Designing a minibinder against L-dopachrome isomerase

A tryptophan on a loop is the most distinctive residue of this site on L-dopachrome isomerase from Diversispora epigaea. The binder is a helical miniprotein of 81 residues. Every structure and binding effect described here comes from computation, not measurement.

Target sequence: MPVIEVKTNVKVQNHHEFLTELSTLIADLLDRTVAVTWASLEDCKSLYFASNNDPAYIVRVKSVFTIDLEHNKETSKKLSEFFYNKLGAPNDRGIIFFADPGKENCGWNGTTLVALDV

Starting binder: SLEELARRKGEEFLDDFLTDARIILLRTPPEDRERALEELKDEFYRLFTRRFGRRFRSPELFEEILRKAEEALERILRSLQ

Besides that tryptophan, W108, the target presents nonpolar M1, V36, F65 and L116 and charged D28, D31, R32 and K103. The binder meets them with its first two helices. Each variant is built from, and compared with, the best design so far, called the baseline. Replacements are always in the binder.

Is the variant with F13→Y, D16→A, I24→A and L47→F better, worse or the same as the baseline for binding? Better, by prediction, and it becomes the baseline. On helix 1, Y13 keeps the contact with target D31, adds a hydrogen bond to its backbone and reaches target F65 and T66. A16 still lies against target F65, now without a charge beside the ring, while A24 mostly withdraws from target A35 and V36. On helix 2, F47 covers target R32 as well as D31. Any of these could contribute.

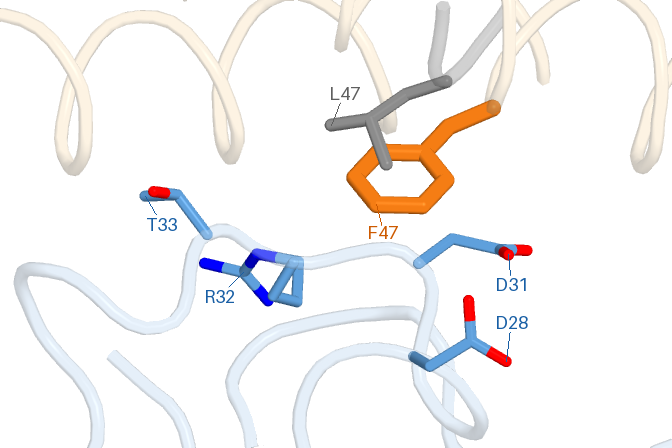
L47→F near target D28, D31, R32 and T33, with the old side chain gray, the new one orange and target residues blue. In every panel, a dashed line is a polar contact in that particular model; the text follows the consensus of the predictions, so the two can differ.

Is binding better after E12→D, or not? Not better; it is predicted to be about the same, and the baseline stays. The shorter side chain on helix 1 only grazes target F65, where glutamate rests against it, which suggests that this contact matters little.

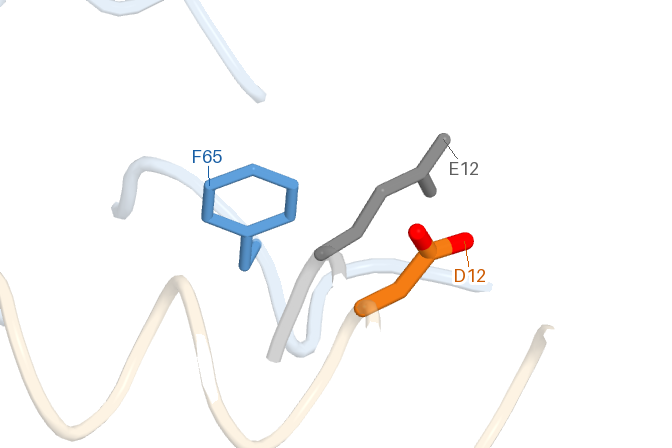
E12→D beside target F65.

If D20→L were adopted, would it be worth keeping? No, predicted binding declines sharply. D20, on helix 1, forms a salt bridge with target R32, hydrogen bonds to the backbone of target M1 and touches target V36. Leucine is similar in size but can make neither polar interaction. That is the likely cause, though the variant cannot be placed reliably on the target.

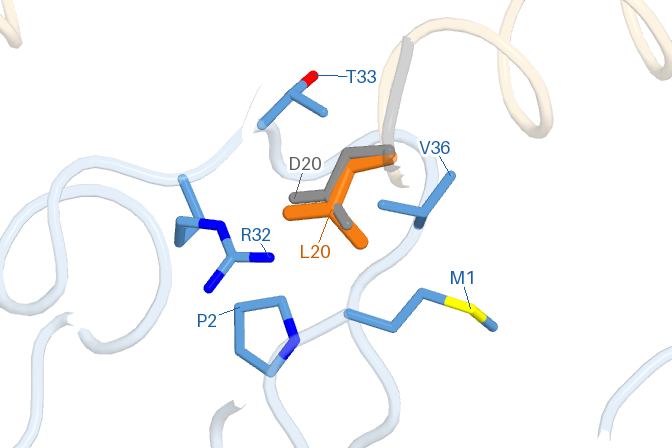
D20→L laid onto the earlier design's pose, with target M1, P2, R32, T33 and V36.

True or false: combining D15→S, A24→S, R55→M and R75→K strengthens binding. False; modelled binding gets weaker, so none is kept. On helix 1, position 15 trades a salt bridge with target K103 for a hydrogen bond, and position 24 stays marginal. On helix 2, M55 loses the arginine's salt bridge with target E70, and binder R46 loses its own with target D28. Position 75, on helix 3, has no lasting contact either way. The lost charge pairs may explain the decline, but no single replacement can be blamed.

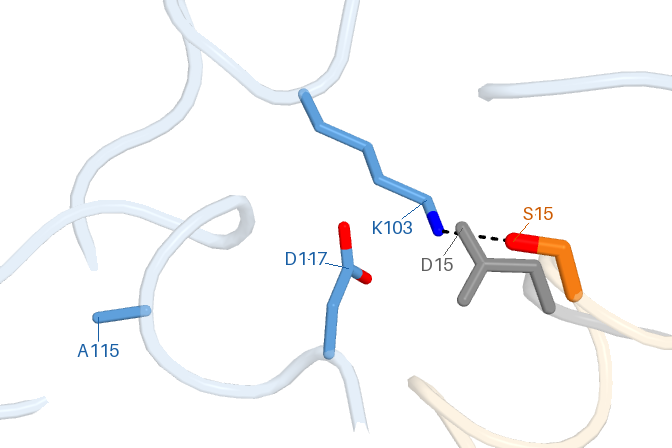
D15→S with target K103, A115 and D117.

Is the R51→M variant better, worse or the same as the baseline? Better in the prediction, and it is carried forward. R51, on helix 2, forms a salt bridge with target D31 and a hydrogen bond with target H71. Methionine gives up both bonds yet still nestles against both residues. With binder R50 already paired with D31, a flexible, uncharged neighbor may fit better than another arginine.

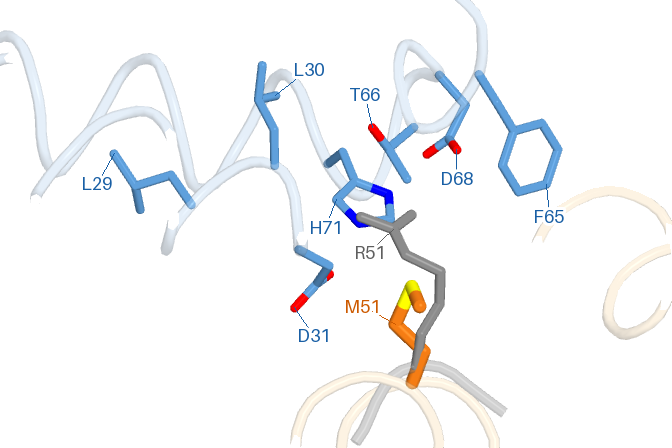
R51→M among target L29, D31, F65, T66 and H71.

Is binding better after A6→V, D15→S, R27→I and D42→A, or not? Better, yes, as computed, and this is the new baseline. I27, on helix 1, lies against target W108 as arginine does, but offers the ring a wholly nonpolar partner. S15 again hydrogen bonds to target K103, and it removes a negative charge near target D117. Positions 6 and 42 make no lasting contact. Since D15→S also appears in a variant that fares worse, its own effect is unsettled.

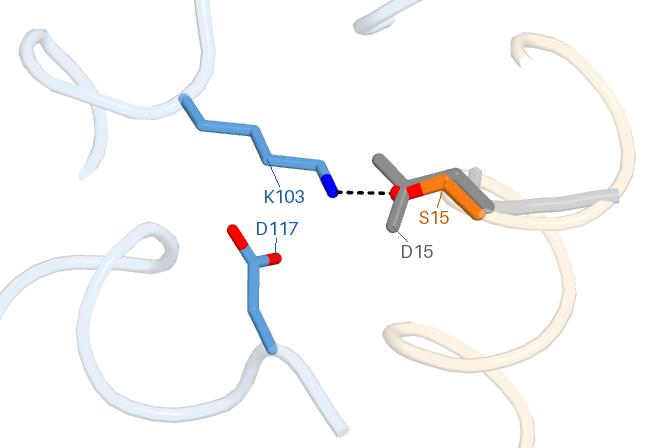
D15→S with target K103 and D117.

Would R22→Y be worth keeping? Not especially; predicted binding barely changes, and R22 stays. Both side chains lean on target L116 from helix 1, so an aromatic ring apparently adds little over arginine's carbon chain.

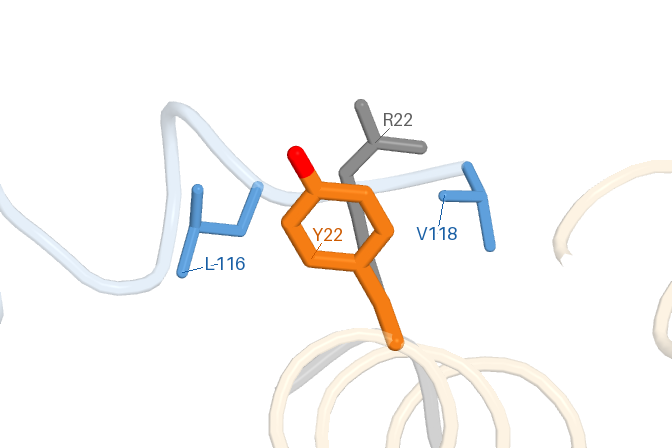
R22→Y beside target L116 and V118.

True or false: A16→H, R22→L, I23→S and I27→W together strengthen binding. False; it is predicted to be much weaker, and the baseline stands. All four lie on helix 1, where positions 16, 22 and 27 keep their target partners F65, L116 and W108. I23, however, fills a nonpolar hollow formed by target M1, V36, W108 and L116, and the small, polar serine reaches only W108. Emptying that hollow is the likeliest cause, although it is not tested alone.

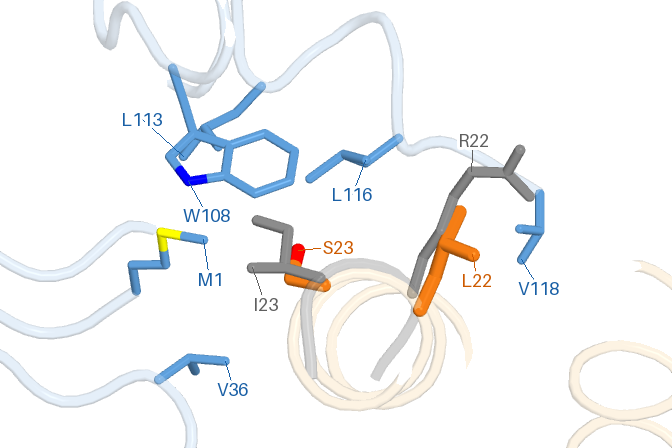
I23→S and R22→L with target M1, V36, W108, L113, L116 and V118.

Is the variant with K9→E, L26→E, R50→K and L77→Y better, worse or the same? About the same by prediction, so it is not adopted. On helix 1, position 9 still only brushes target F65, and E26 touches target W108 as leucine does. On helix 2, K50 loses the salt bridge with target D28 but keeps the bond to its backbone and the salt bridge with target D31. Position 77, on helix 3, stays off the interface. Enough of the old contacts seem to survive.

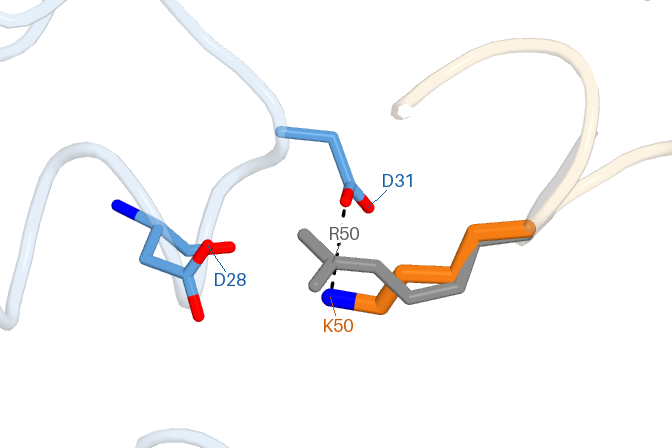
R50→K with target D28 and D31.

Is binding better after Y13→F, S15→D, F47→L and M51→R, or not? Not. It is predicted to be far worse, and these returns to starting residues are dropped. Without its hydroxyl, F13 loses the bond to the backbone of target D31, along with its reach to target F65 and T66. L47 still touches target D31 and R32, while R51 leaves target H71. Salt bridges form from D15 to target K103 and from R51 to target D31 and E74, but evidently do not compensate. This supports the baseline's residues as a group.

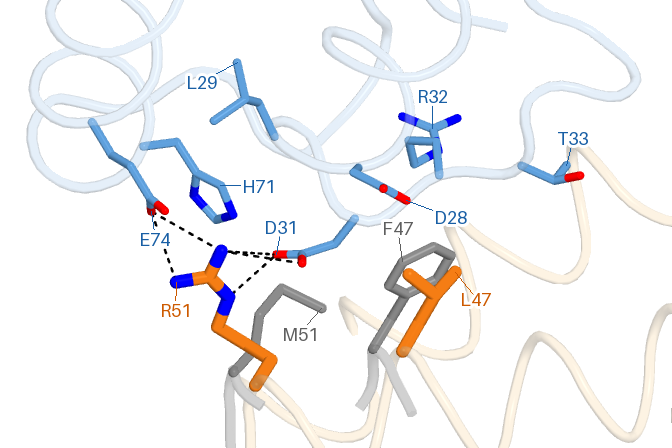
F47→L and M51→R with target D28, D31, R32, H71 and E74.

If F17→R, R50→K, G53→R and A72→G were adopted, would they be worth keeping? No, computed binding falls steeply. This time K50 scarcely reaches target D28, and binder Y13, S15 and T19 lose hydrogen bonds to the target. R17 only skims target D31 to T33, and positions 53 and 72 make no lasting contact. Since R50→K is tolerated in other company, the trouble may lie in the binder's fold: F17 could support the core, and glycine could loosen helix 3.

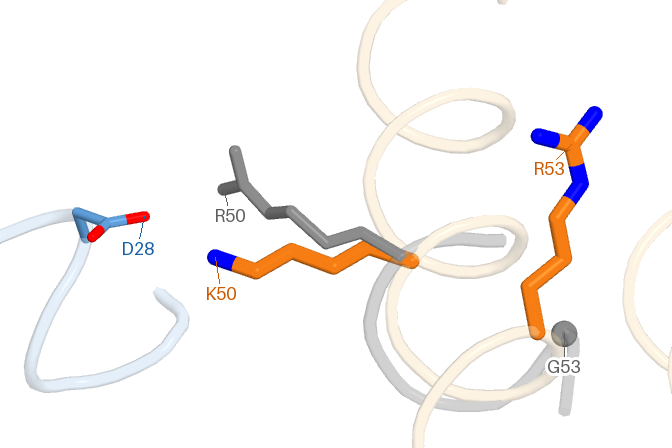
R50→K and G53→R near target D28, with the old binder laid onto the new pose.

True or false: E12→W, D20→I, E43→H and F47→K strengthen binding. False; expected binding is far weaker, and the baseline is retained. No trustworthy placement emerges, so only the old contacts offer clues. Isoleucine cannot reproduce the polar bonds of D20, and lysine would put a positive charge where F47 meets target R32. The contacts of E12 with target F65 and of E43 with target T33 are also at risk.

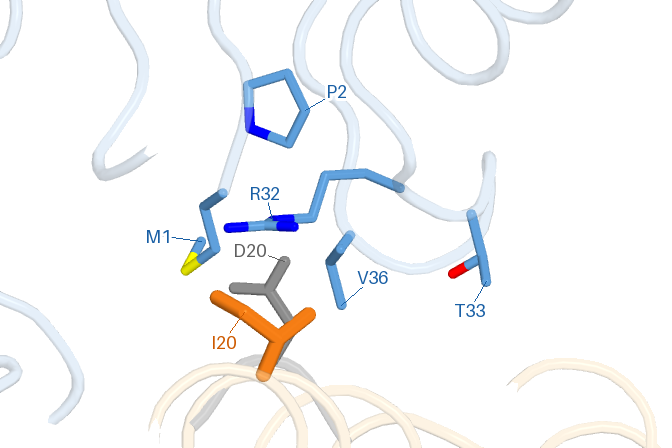
D20→I with target M1, P2, R32, T33 and V36.

Is the P59→G variant better, worse or the same as the baseline? Much the same, as modelled, and proline stays. Neither residue makes lasting contact with the target from this spot on helix 3, which probably explains the indifference.

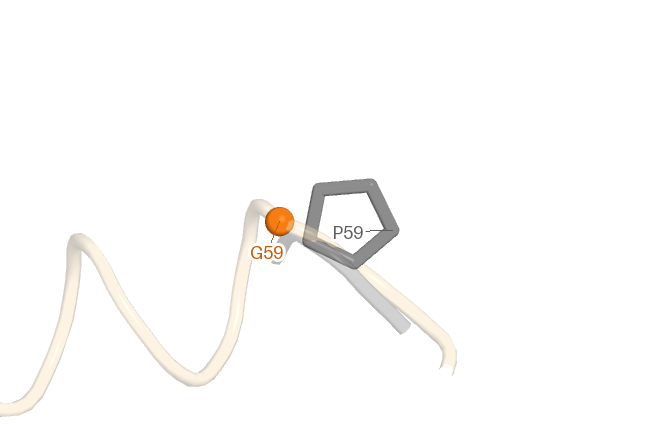
P59→G, with no target residue close enough to draw.

Is binding better after K9→M, or not? Not better; the prediction is essentially unchanged, and K9 remains. Both side chains merely brush target F65 from helix 1, probably too lightly for a nonpolar residue to help.

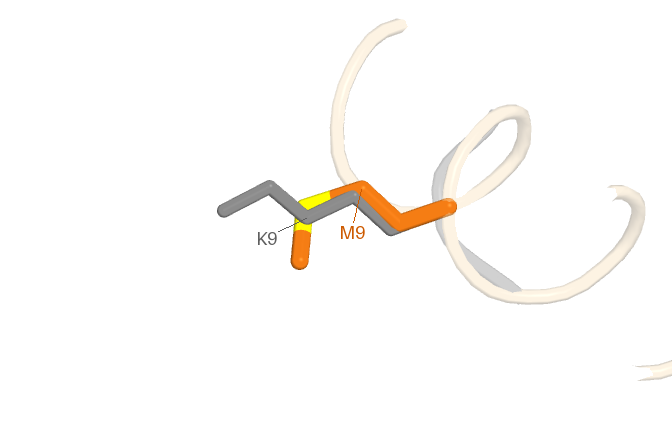
K9→M, with no target residue near enough to be shown.

Would E43→D, Y45→R, R50→K and M51→L be worth keeping? No, predicted binding declines with these helix 2 replacements. D43 keeps the hydrogen bond to target T33 but no longer fits closely against it. K50 again loses the salt bridge with target D28, and L51 touches target D31 but not H71. Position 45 stays off the interface. Shorter reach at several positions may add up, though their shares cannot be separated.

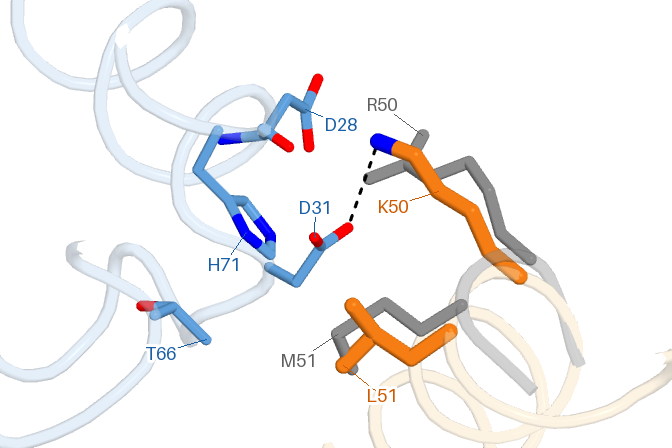
R50→K and M51→L with target D28, D31, T66 and H71.

True or false: K9→T, D20→L, L26→Q and F47→H strengthen binding. False; modelled binding is much weaker, and the variant is set aside. L20 sits against target M1, R32 and V36 without aspartate's hydrogen bond or salt bridge. Q26 lets go of target W108, H47 of target R32, and T9 of a faint contact with target F65. The result agrees with D20→L alone, though the other losses may contribute.

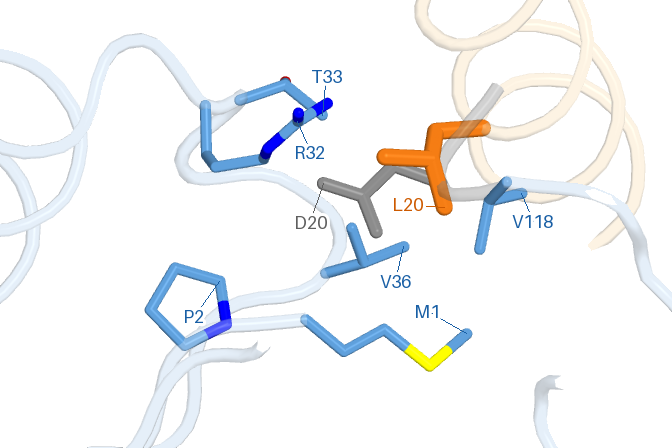
D20→L with target M1, P2, R32, T33, V36 and V118.

The best design overall carries A6→V, F13→Y, D15→S, D16→A, I24→A, R27→I, D42→A, L47→F and R51→M. It is predicted to bind far better than the start, and its interface is modelled with confidence.

Final binder: SLEELVRRKGEEYLSAFLTDARIALLITPPEDRERALEELKAEFYRFFTRMFGRRFRSPELFEEILRKAEEALERILRSLQ

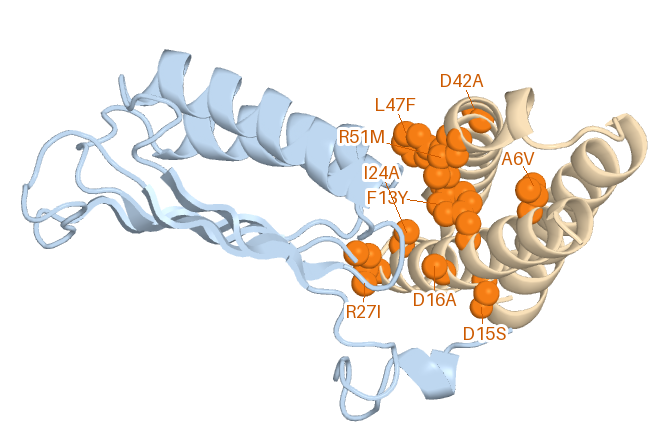
The whole final complex, with the target pale blue, the binder pale orange and side chains that differ from the start as orange spheres.

What does this target want from a binder? On helix 1, the predictions most clearly favor aspartate at position 20, paired with target R32 and the backbone of target M1. They also favor a substantial nonpolar residue at 23, in the hollow beside target W108, with L26 and I27 alongside. Tyrosine at 13, bonded to the backbone of target D31, and a small residue at 16, against target F65, belong to the favored set, although, like 23 and 27, they are tested only in combinations.

On helix 2, the predictions favor surrounding target D31 with an aromatic ring at 47, a positive charge at 50, where arginine is the safer choice, and methionine at 51, reaching target H71. Binder positions 9, 12, 22 and 59 tolerate the single replacements tried. The predictions argue against a nonpolar residue at 20 and, less directly, against a small polar one at 23, a polar or charged one at 47, or replacements that may unsettle the fold. Nor do they reward salt bridges for their own sake: at 51, an uncharged side chain is favored over one that pairs with the target's charge.